# Fitting a nanobody to a helical surface of a cyclase

The site on this cyclase from Micrococcaceae posed a mixed chemical problem. Its helices carried valine, alanine, leucine and phenylalanine among acidic and basic side chains, so a binder had to cover nonpolar surface without stranding charges away from water.

Target sequence: MAFSLVLHRVADYDAWRTVYDSVAEAEKDAGVTDQSVHRMADDPDNVLVIHHFNTVAAAKAFFDNPDLKDAMQRAGVQGEPRIEFFE

Starting nanobody (VHH) sequence: EVQLVESGGGLVQPGRSLTLSCAASGFKIYFGVLGWYRQAPGKQRELVAAILGKDTKYIDSVRGRFTISRDNAKNSIYLQMNSLRPEDTALYYCARERLSDYNGEVEYYWGQGTQVTVSS

Co-folded model of the target and the binder:
């Protein structure tokens, strides 16, 4: 079992969340087995997303998709996200 | 290499239906902005329908008659075309939109097209 941590700022949380929710089925199809979204307590536009996968390889493949980078940009993610993988 | 291969075109009578398919290779479509475009002889290529996740978009002349869908497991998108009219006659292209890393402008990857002819 594996999970990823993605931390990034968003320009507008509600706009970002609308796009995020719109791709929930795509995440499941791409191998995400569970997910959660967390807003930083002292900086609520800084958003932590946790995705679960069966393997670290699946997690890395999920984030190695340039269309996902485009989707993050369209959703209003600012700067480079911090992405980490855990077992 | 990114490839998009369209199929399902043909000659049909007005009022009938066709399903177009577009098989993608060289990338996974999960988060892609994908769409169907069409080009009639002597005309500019125009958007017909686009899909991102579960969000869809249609031009007015096809709304209610055409349905775009995706099957991530088959790495494919589809266009169900109902109540076809002669003015739907065109070469139909599958397209993938990317954002340029340099300036954020839209870049397109195109398939070869599949011909749809609606005629008595």
């Amino acid at each position: 079992m594996a999970f990823s941590l993605v931390l990034h700022r968003v320009a507008d949380y509600d706009a970002w969340r609308t796009v995020y929710d719109s791709v929930a089925e795509a995440e499941k199809d791409a191998g995400v087995t569970d997910q959660s979204v967390h807003r930083m307590a002292d900086d609520p536009d800084n958003v932590l997303v946790i995705h679960h996968f069966n393997t670290v390889a699946a997690a890395k493949a999920f984030f190695d998709n340039p269309d996902l980078k485009d989707a993050m940009q369209r959703a209003g993610v600012q700067g480079e996200p911090r992405i980490e993988f855990f077992e | 290499e990114v490839q998009l291969v369209e199929s399902g075109g043909g000659l049909v009578q007005p009022g009938r239906s066709l399903t177009l398919s577009c098989a993608a290779s060289g990338f996974k479509i999960y988060f892609g902005v994908l769409g169907w475009y069409r080009q009639a002889p002597g005309k500019q290529r125009e958007l017909v329908a686009a899909i991102l996740g579960k969000d869809t978009k249609y031009i007015d002349s096809v709304r209610g008659r055409f349905t775009i869908s995706r099957d991530n497991a088959k790495n494919s998108i589809y266009l169900q075309m109902n109540s076809l009219r002669p003015e739907d006659t065109a070469l139909y292209y599958c397209a993938r939109e990317r954002l340029s890393d340099y300036n954020g402008e839209v870049e397109y990857y195109w398939g070869q097209g599949t011909q749809v002819t609606v005629s008595s």

All structures and effects described here came from computation, and none from experiment. Residues are numbered sequentially along each chain, not by an antibody scheme. Each mutant was compared with its parent sequence, the best design up to that point, and every edit was made in the binder.

## The CDR1 aromatics and the CDR3 charges

The first mutant combined Gly32Arg in CDR1 with Arg98Leu in CDR3, and predicted affinity fell sharply. Binder Arg98 had rested against target Pro66 and formed salt bridges with target Asp67 and Asp70, while binder Gly32 had only grazed that same Asp67. The mutant could not be placed reliably on the target, so lost charge pairing was a plausible but unconfirmed cause.

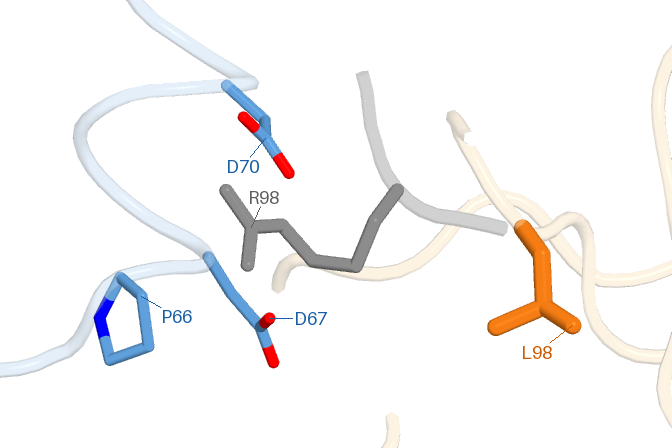
Arg98Leu is shown beside target Pro66, Asp67 and Asp70, with the old side chain gray, the new one orange and the target's residues blue. Dashes in these pictures mark polar contacts in a single prediction; some don't hold up in repeat predictions, and the text doesn't count them.

Tyr30Arg and Phe31Tyr, both in CDR1, were expected to reduce affinity greatly. Binder Tyr30 had covered target Asp29 and Ala30, and binder Phe31 had nestled in a largely nonpolar patch including target Val23, Ala26, Phe62 and Leu68. Burying a hydroxyl there may have been costly, though no dependable model emerged to show it.

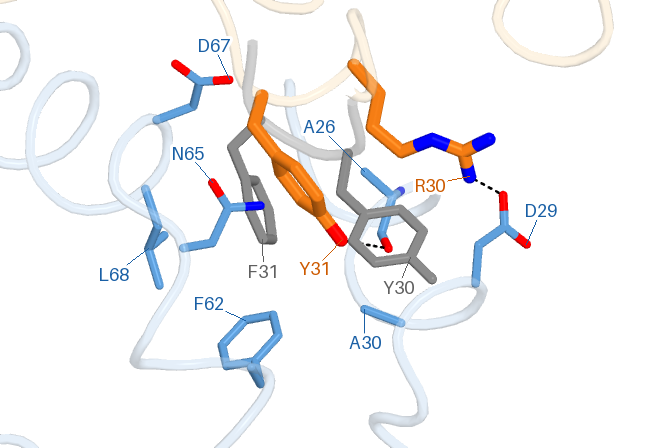
Phe31Tyr and Tyr30Arg appear with target Ala26, Asp29, Ala30, Phe62 and Leu68.

With Phe31Pro and the CDR3 edit Arg96Lys, predicted affinity dropped steeply, and the binding geometry became uncertain. Proline removed the aromatic ring and restricted the backbone. Lysine kept the charge of binder Arg96, but not necessarily its salt bridge with target Asp67.

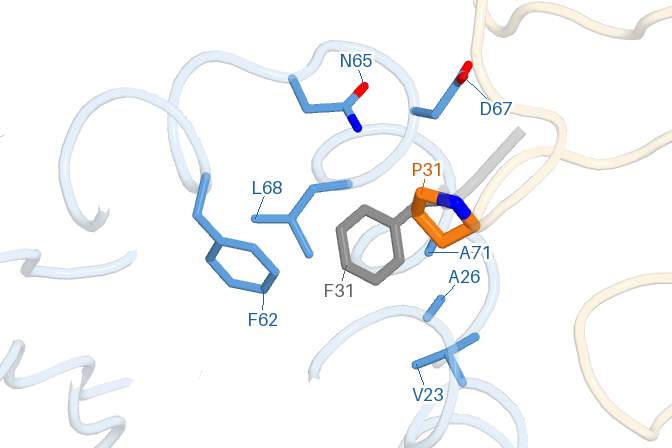
Phe31Pro is drawn among target Val23, Ala26, Phe62, Asp67 and Leu68.

Pairing Leu99Ser with Asp101Ile in CDR3 brought a large fall in predicted affinity. Binder Leu99 had lain along target Asp70, Gln73 and Arg74, and binder Asp101 had formed a salt bridge with target Lys69. No trustworthy complex resulted, perhaps because the edits removed both nonpolar bulk and a complementary charge.

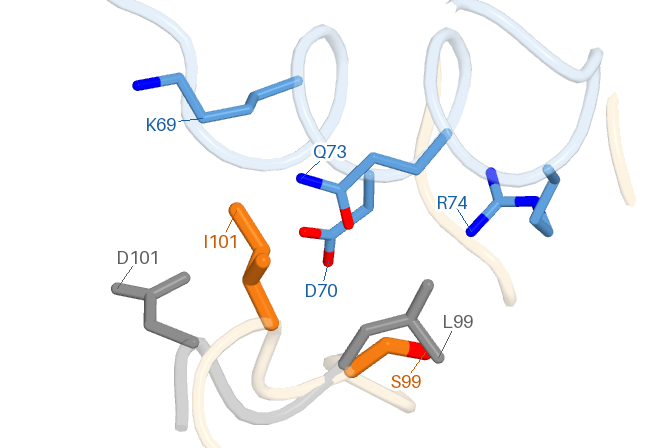
Leu99Ser and Asp101Ile are shown with target Lys69, Asp70, Gln73 and Arg74.

Val33Asp in CDR1, together with Arg98Ala, was expected to reduce affinity severely. Binder Val33 had leaned on target Arg74. An aspartate might in principle pair with that arginine, but no credible structure supported this, and alanine could not replace the salt bridges of binder Arg98.

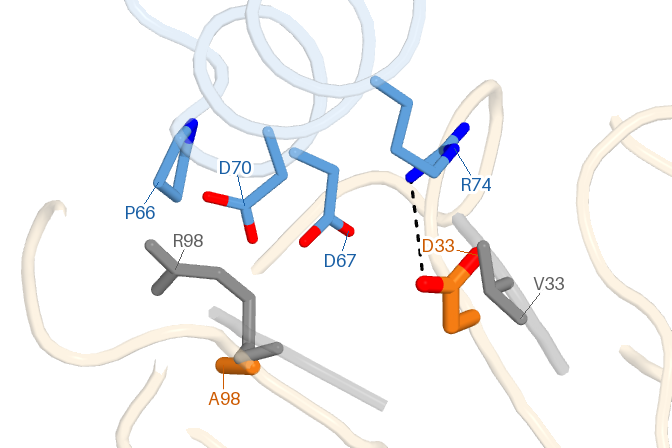
Arg98Ala and Val33Asp appear beside target Pro66, Asp67, Asp70 and Arg74.

## CDR2 and the surroundings of target Arg74

Asp55Leu, alone in CDR2, was expected to enhance affinity. The aspartate had scarcely reached target Ser22, whereas leucine settled against both Val19 and Ser22 of the target. Neighbouring binder Lys54 also gained a salt bridge with target Glu25. A nonpolar side chain probably suited the valine's surface better than a carboxylate, which is costly to strip of water. This mutant became the parent sequence.

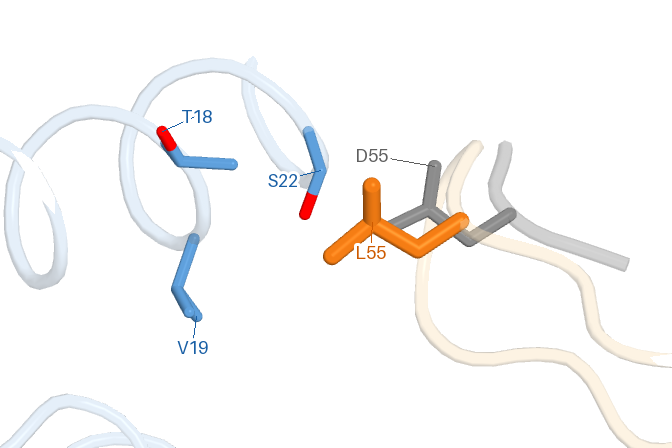
Asp55Leu is drawn with target Thr18, Val19 and Ser22.

Leu55Glu came next with Leu99Pro, and predicted affinity plunged. The first edit returned an acid to binder position 55. The second put proline, which lacks an amide hydrogen, where the binder's backbone had hydrogen-bonded to target Asp70. Either could have done harm, and the model was too uncertain to distinguish them.

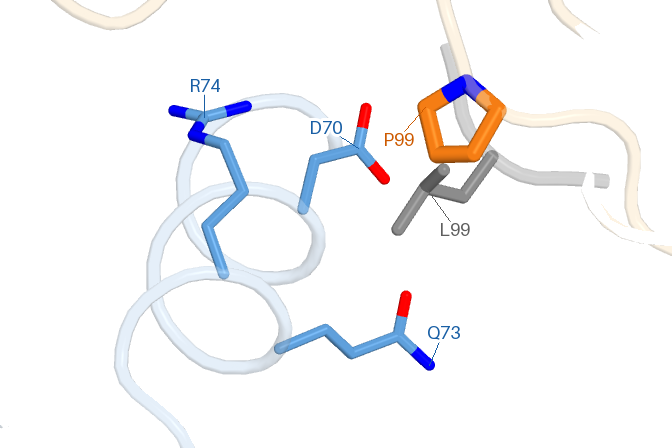
Leu99Pro is shown near target Asp70, Gln73 and Arg74.

Val33Ala by itself lowered predicted affinity. Alanine only brushed target Asp70 and Arg74. Binder Arg98 also lost its hold on target Asp70, and binder Lys54 its salt bridge with target Glu25. A methyl group seemed too small to support this part of the interface.

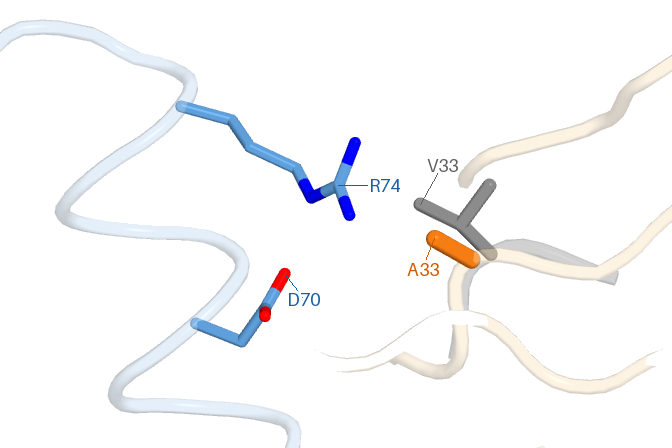
Val33Ala appears with target Asp70 and Arg74.

For Gly53Leu in CDR2 plus Leu99Ile, predicted affinity fell a long way. Binder Leu53 reached target Val23, which glycine had hardly met, but the backbone hydrogen bond between binder Lys54 and target Ser22 disappeared. Binder Ile99 kept its backbone bond to target Asp70 while losing contact with target Gln73. Added bulk may have displaced CDR2, although neither edit was tested alone.

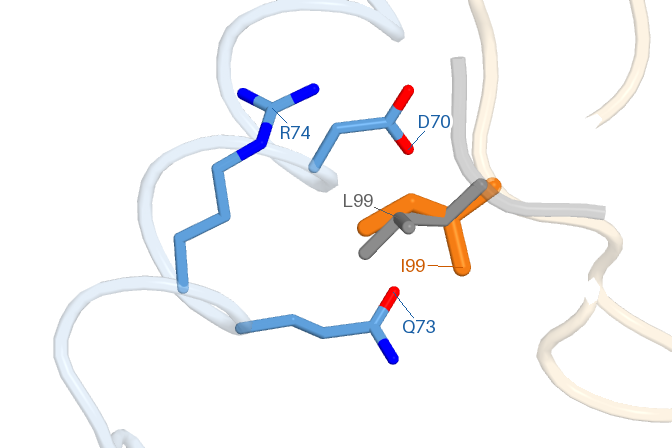
Leu99Ile is drawn beside target Asp70, Gln73 and Arg74.

The mutant carrying Val33Glu and Arg98Tyr was expected to have much lower affinity, and it yielded no reliable arrangement. Tyrosine could not supply the positive charge that had faced target Asp67 and Asp70, and an acid at the position facing target Arg74 evidently did not rescue the pair.

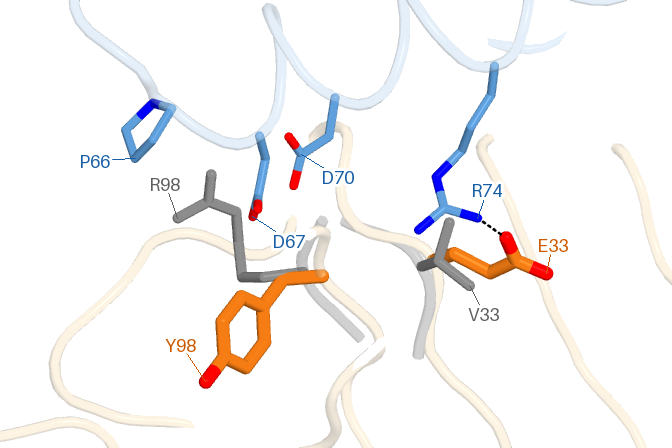
Arg98Tyr and Val33Glu are shown with target Pro66, Asp67, Asp70 and Arg74.

Phe31Leu with Val33Tyr reduced predicted affinity. Binder Tyr33 still lay against target Arg74, but binder Leu31 no longer reached target Glu27, Ala30 or Phe62. The shrunken contact offered a likely explanation, and a new salt bridge from binder Lys28 to target Asp29 did not offset the losses.

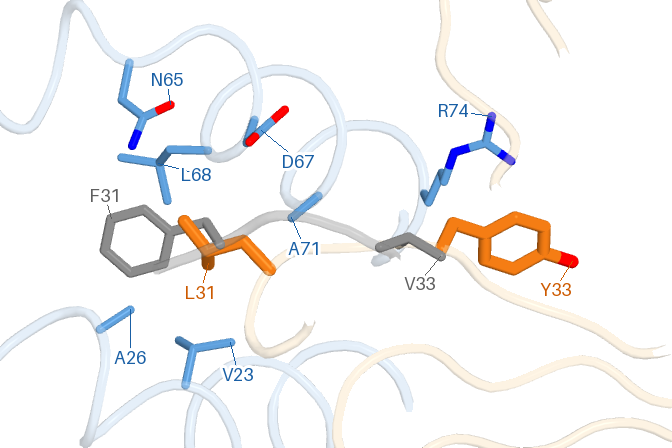
Phe31Leu and Val33Tyr appear among target Val23, Ala26, Asp67, Leu68 and Arg74.

## The surface around target Val23, Asp67 and Ala71

When Gly32Ser in CDR1 was combined with Leu52Phe in CDR2, predicted affinity rose. Serine gave target Asp67 a hydrogen bond that glycine had not. Phenylalanine pressed against target Val19, Val23 and Ala71, where leucine had made only glancing contact with the target. The backbone of binder Glu97 also gained a hydrogen bond to target Arg74. Both edits plausibly filled underused space, and both entered the parent sequence, their separate contributions unknown.

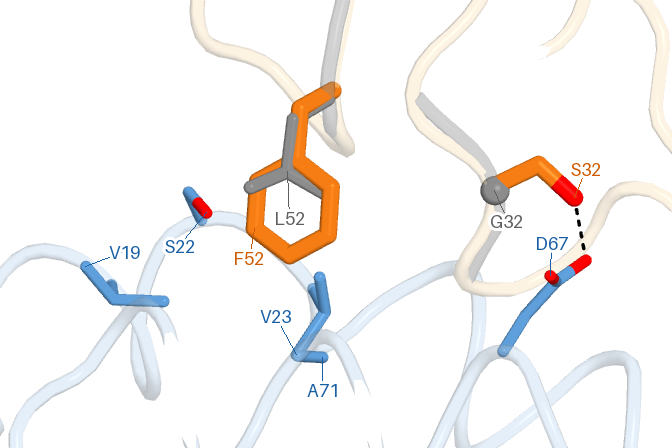
Leu52Phe and Gly32Ser are drawn with target Val19, Ser22, Val23, Asp67 and Ala71.

Val33Gln and the CDR3 edit Glu107Tyr were together expected to enhance affinity. Glutamine rested on target Arg74 as valine had, and binder position 107 made no lasting contact before or after. Apart from renewed contact between binder Leu55 and target Val19, the interface offered little explanation. Both edits were carried forward.

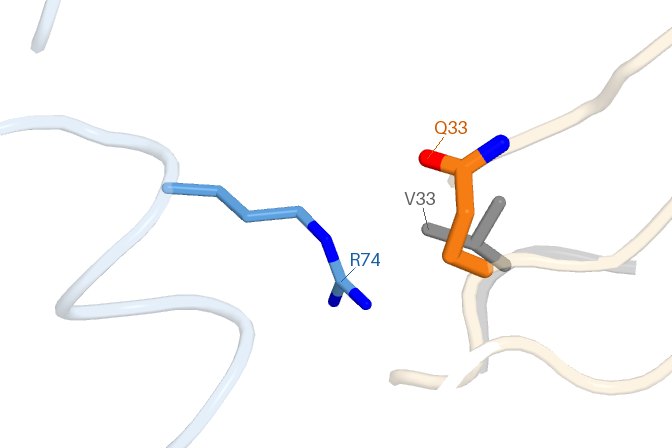
Val33Gln is shown next to target Arg74.

Gly53Thr plus Leu99Ser sent predicted affinity far below that of the new parent sequence. Threonine hydrogen-bonded to target Ser22, but binder Lys54 lost its backbone bond to that residue and its salt bridge with target Glu25. Binder Ser99 retained the backbone bond to target Asp70 without leucine's side-chain contacts. New hydrogen bonds thus came alongside losses that apparently mattered more.

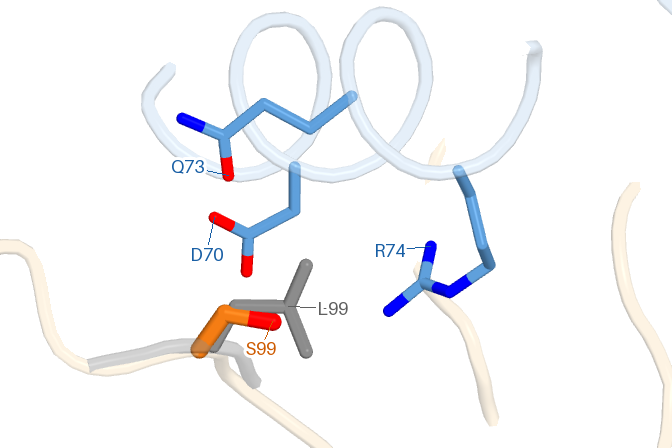
Leu99Ser appears beside target Asp70, Gln73 and Arg74.

## The CDR3 contacts and the patch beneath binder Phe31

Arg98Ile and Leu99Tyr were expected to reduce affinity substantially. Isoleucine gave up the salt bridges with target Asp67 and Asp70. Tyrosine kept contact only with target Arg74, and binder Asp101 parted from target Lys69, suggesting that much of CDR3 had loosened.

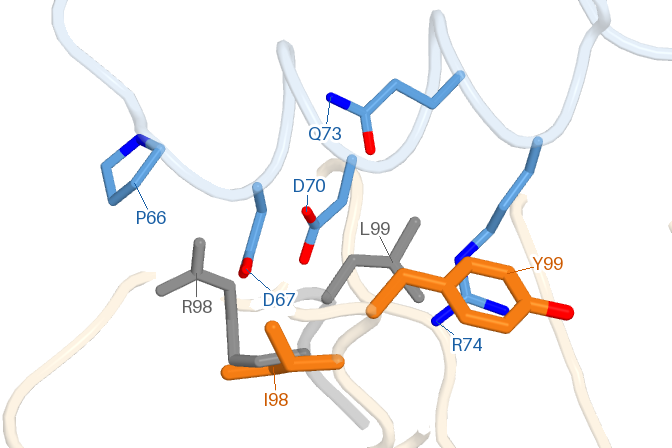
Leu99Tyr and Arg98Ile are drawn with target Pro66, Asp67, Asp70, Gln73 and Arg74.

Combining Phe31Tyr with Arg96Gly cut predicted affinity heavily and left no convincing complex. Glycine could not form the salt bridge with target Asp67. The tyrosine hydroxyl was again suspect in the nonpolar patch, but again it was not the only change.

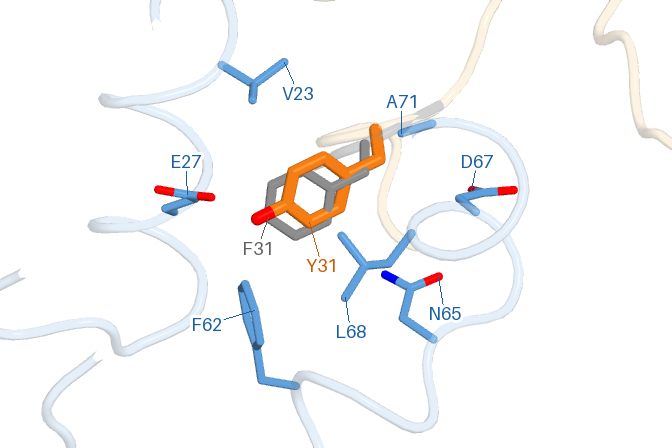
Phe31Tyr is shown among target Val23, Glu27, Phe62, Asp67 and Leu68.

After Phe31Leu and Arg98Leu, predicted affinity was far lower. Binder Leu31 touched only target Val23, Asp67 and Leu68. Binder Leu98 still met target Asp67 and Asp70 but could not pair with their charges, which suggested that contact alone was a poor substitute for arginine.

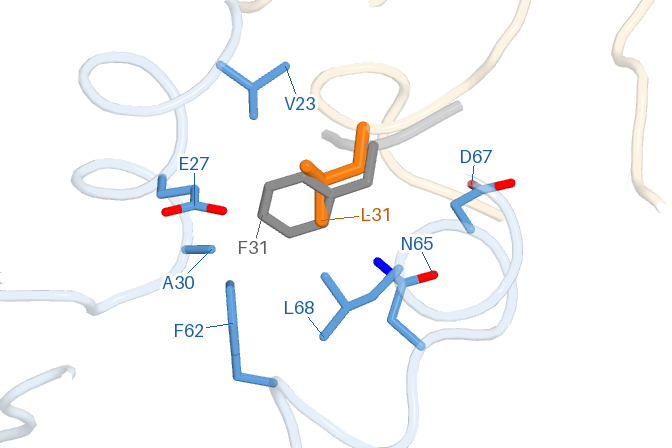
Phe31Leu appears with target Val23, Glu27, Ala30, Phe62, Asp67 and Leu68.

Phe31Ile, with the reversion Phe52Leu, was expected to reduce affinity. Isoleucine picked up target Ala71 but lost target Ala26, Glu27, Ala30 and Phe62, while binder Leu52 again merely skimmed the surface. The smaller aliphatic side chains probably filled the site less well than the rings.

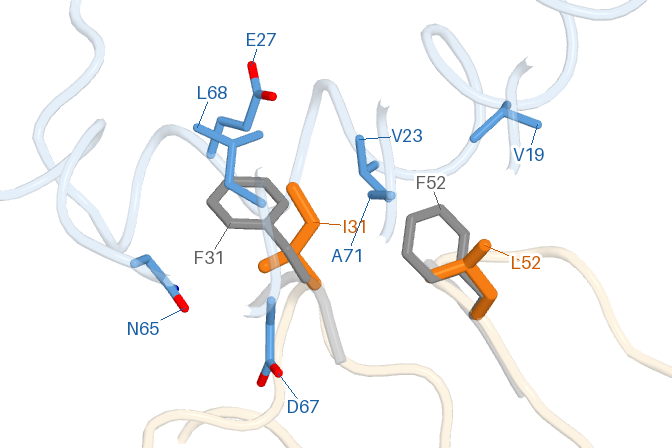
Phe31Ile and Phe52Leu are drawn beside target Val19, Val23, Asp67, Leu68 and Ala71.

With Phe31Leu and the CDR2 edit Lys54Gln, predicted affinity fell. Leucine held only target Val23, Phe62 and Leu68. Glutamine preserved the backbone bond to target Ser22 but not the salt bridge with target Glu25. Binder Tyr30 and the binder's framework residue Asn72 also lost hydrogen bonds to target Asp29, so the cost may have spread beyond the edited positions.

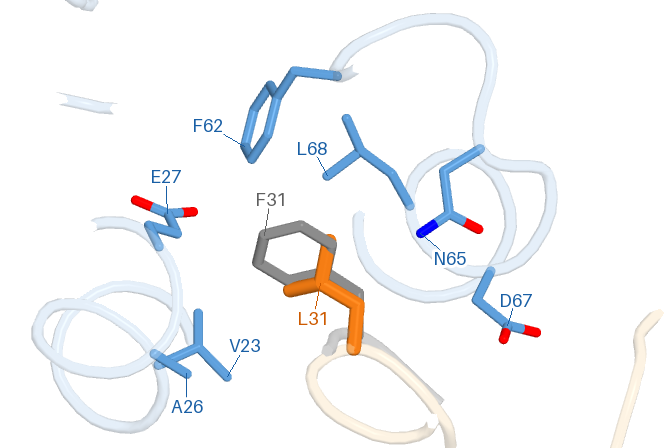
Phe31Leu is shown with target Val23, Ala26, Glu27, Phe62 and Leu68.

## The interface as a whole

The best design carried Gly32Ser, Val33Gln, Leu52Phe, Asp55Leu and Glu107Tyr. Its predicted affinity was far higher than that of the starting nanobody, and its interface was modelled with confidence.

Final sequence: EVQLVESGGGLVQPGRSLTLSCAASGFKIYFSQLGWYRQAPGKQRELVAAIFGKLTKYIDSVRGRFTISRDNAKNSIYLQMNSLRPEDTALYYCARERLSDYNGEVYYYWGQGTQVTVSS

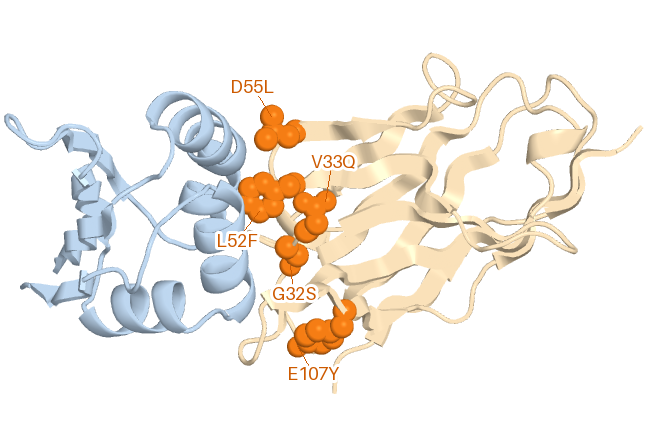
The whole final complex is shown with the target pale blue, the binder pale orange and the side chains that differ from the start as orange spheres.

The predictions favored a nonpolar centre, with binder Phe31 against target Val23, Phe62 and Leu68, and binder Phe52 and Leu55 extending the cover to target Val19. Around it they favored matched charges: binder Arg96 and Arg98 at target Asp67, with the latter also at target Asp70, binder Lys54 at target Glu25, and binder Asp101 at target Lys69. The preferred binder also offered a small hydrogen-bonding serine at position 32, and laid its Gln33 and Leu99 against target Arg74.

The predictions disfavored replacing the binder's Phe31 or Leu99, even with close relatives, as well as removing its interface arginines, enlarging its Gly53, shortening position 33 to alanine, or placing acids at positions 33 and 55. Only Asp55Leu and Val33Ala were tested singly, so the other preferences remained inferences from paired edits and modelled contacts.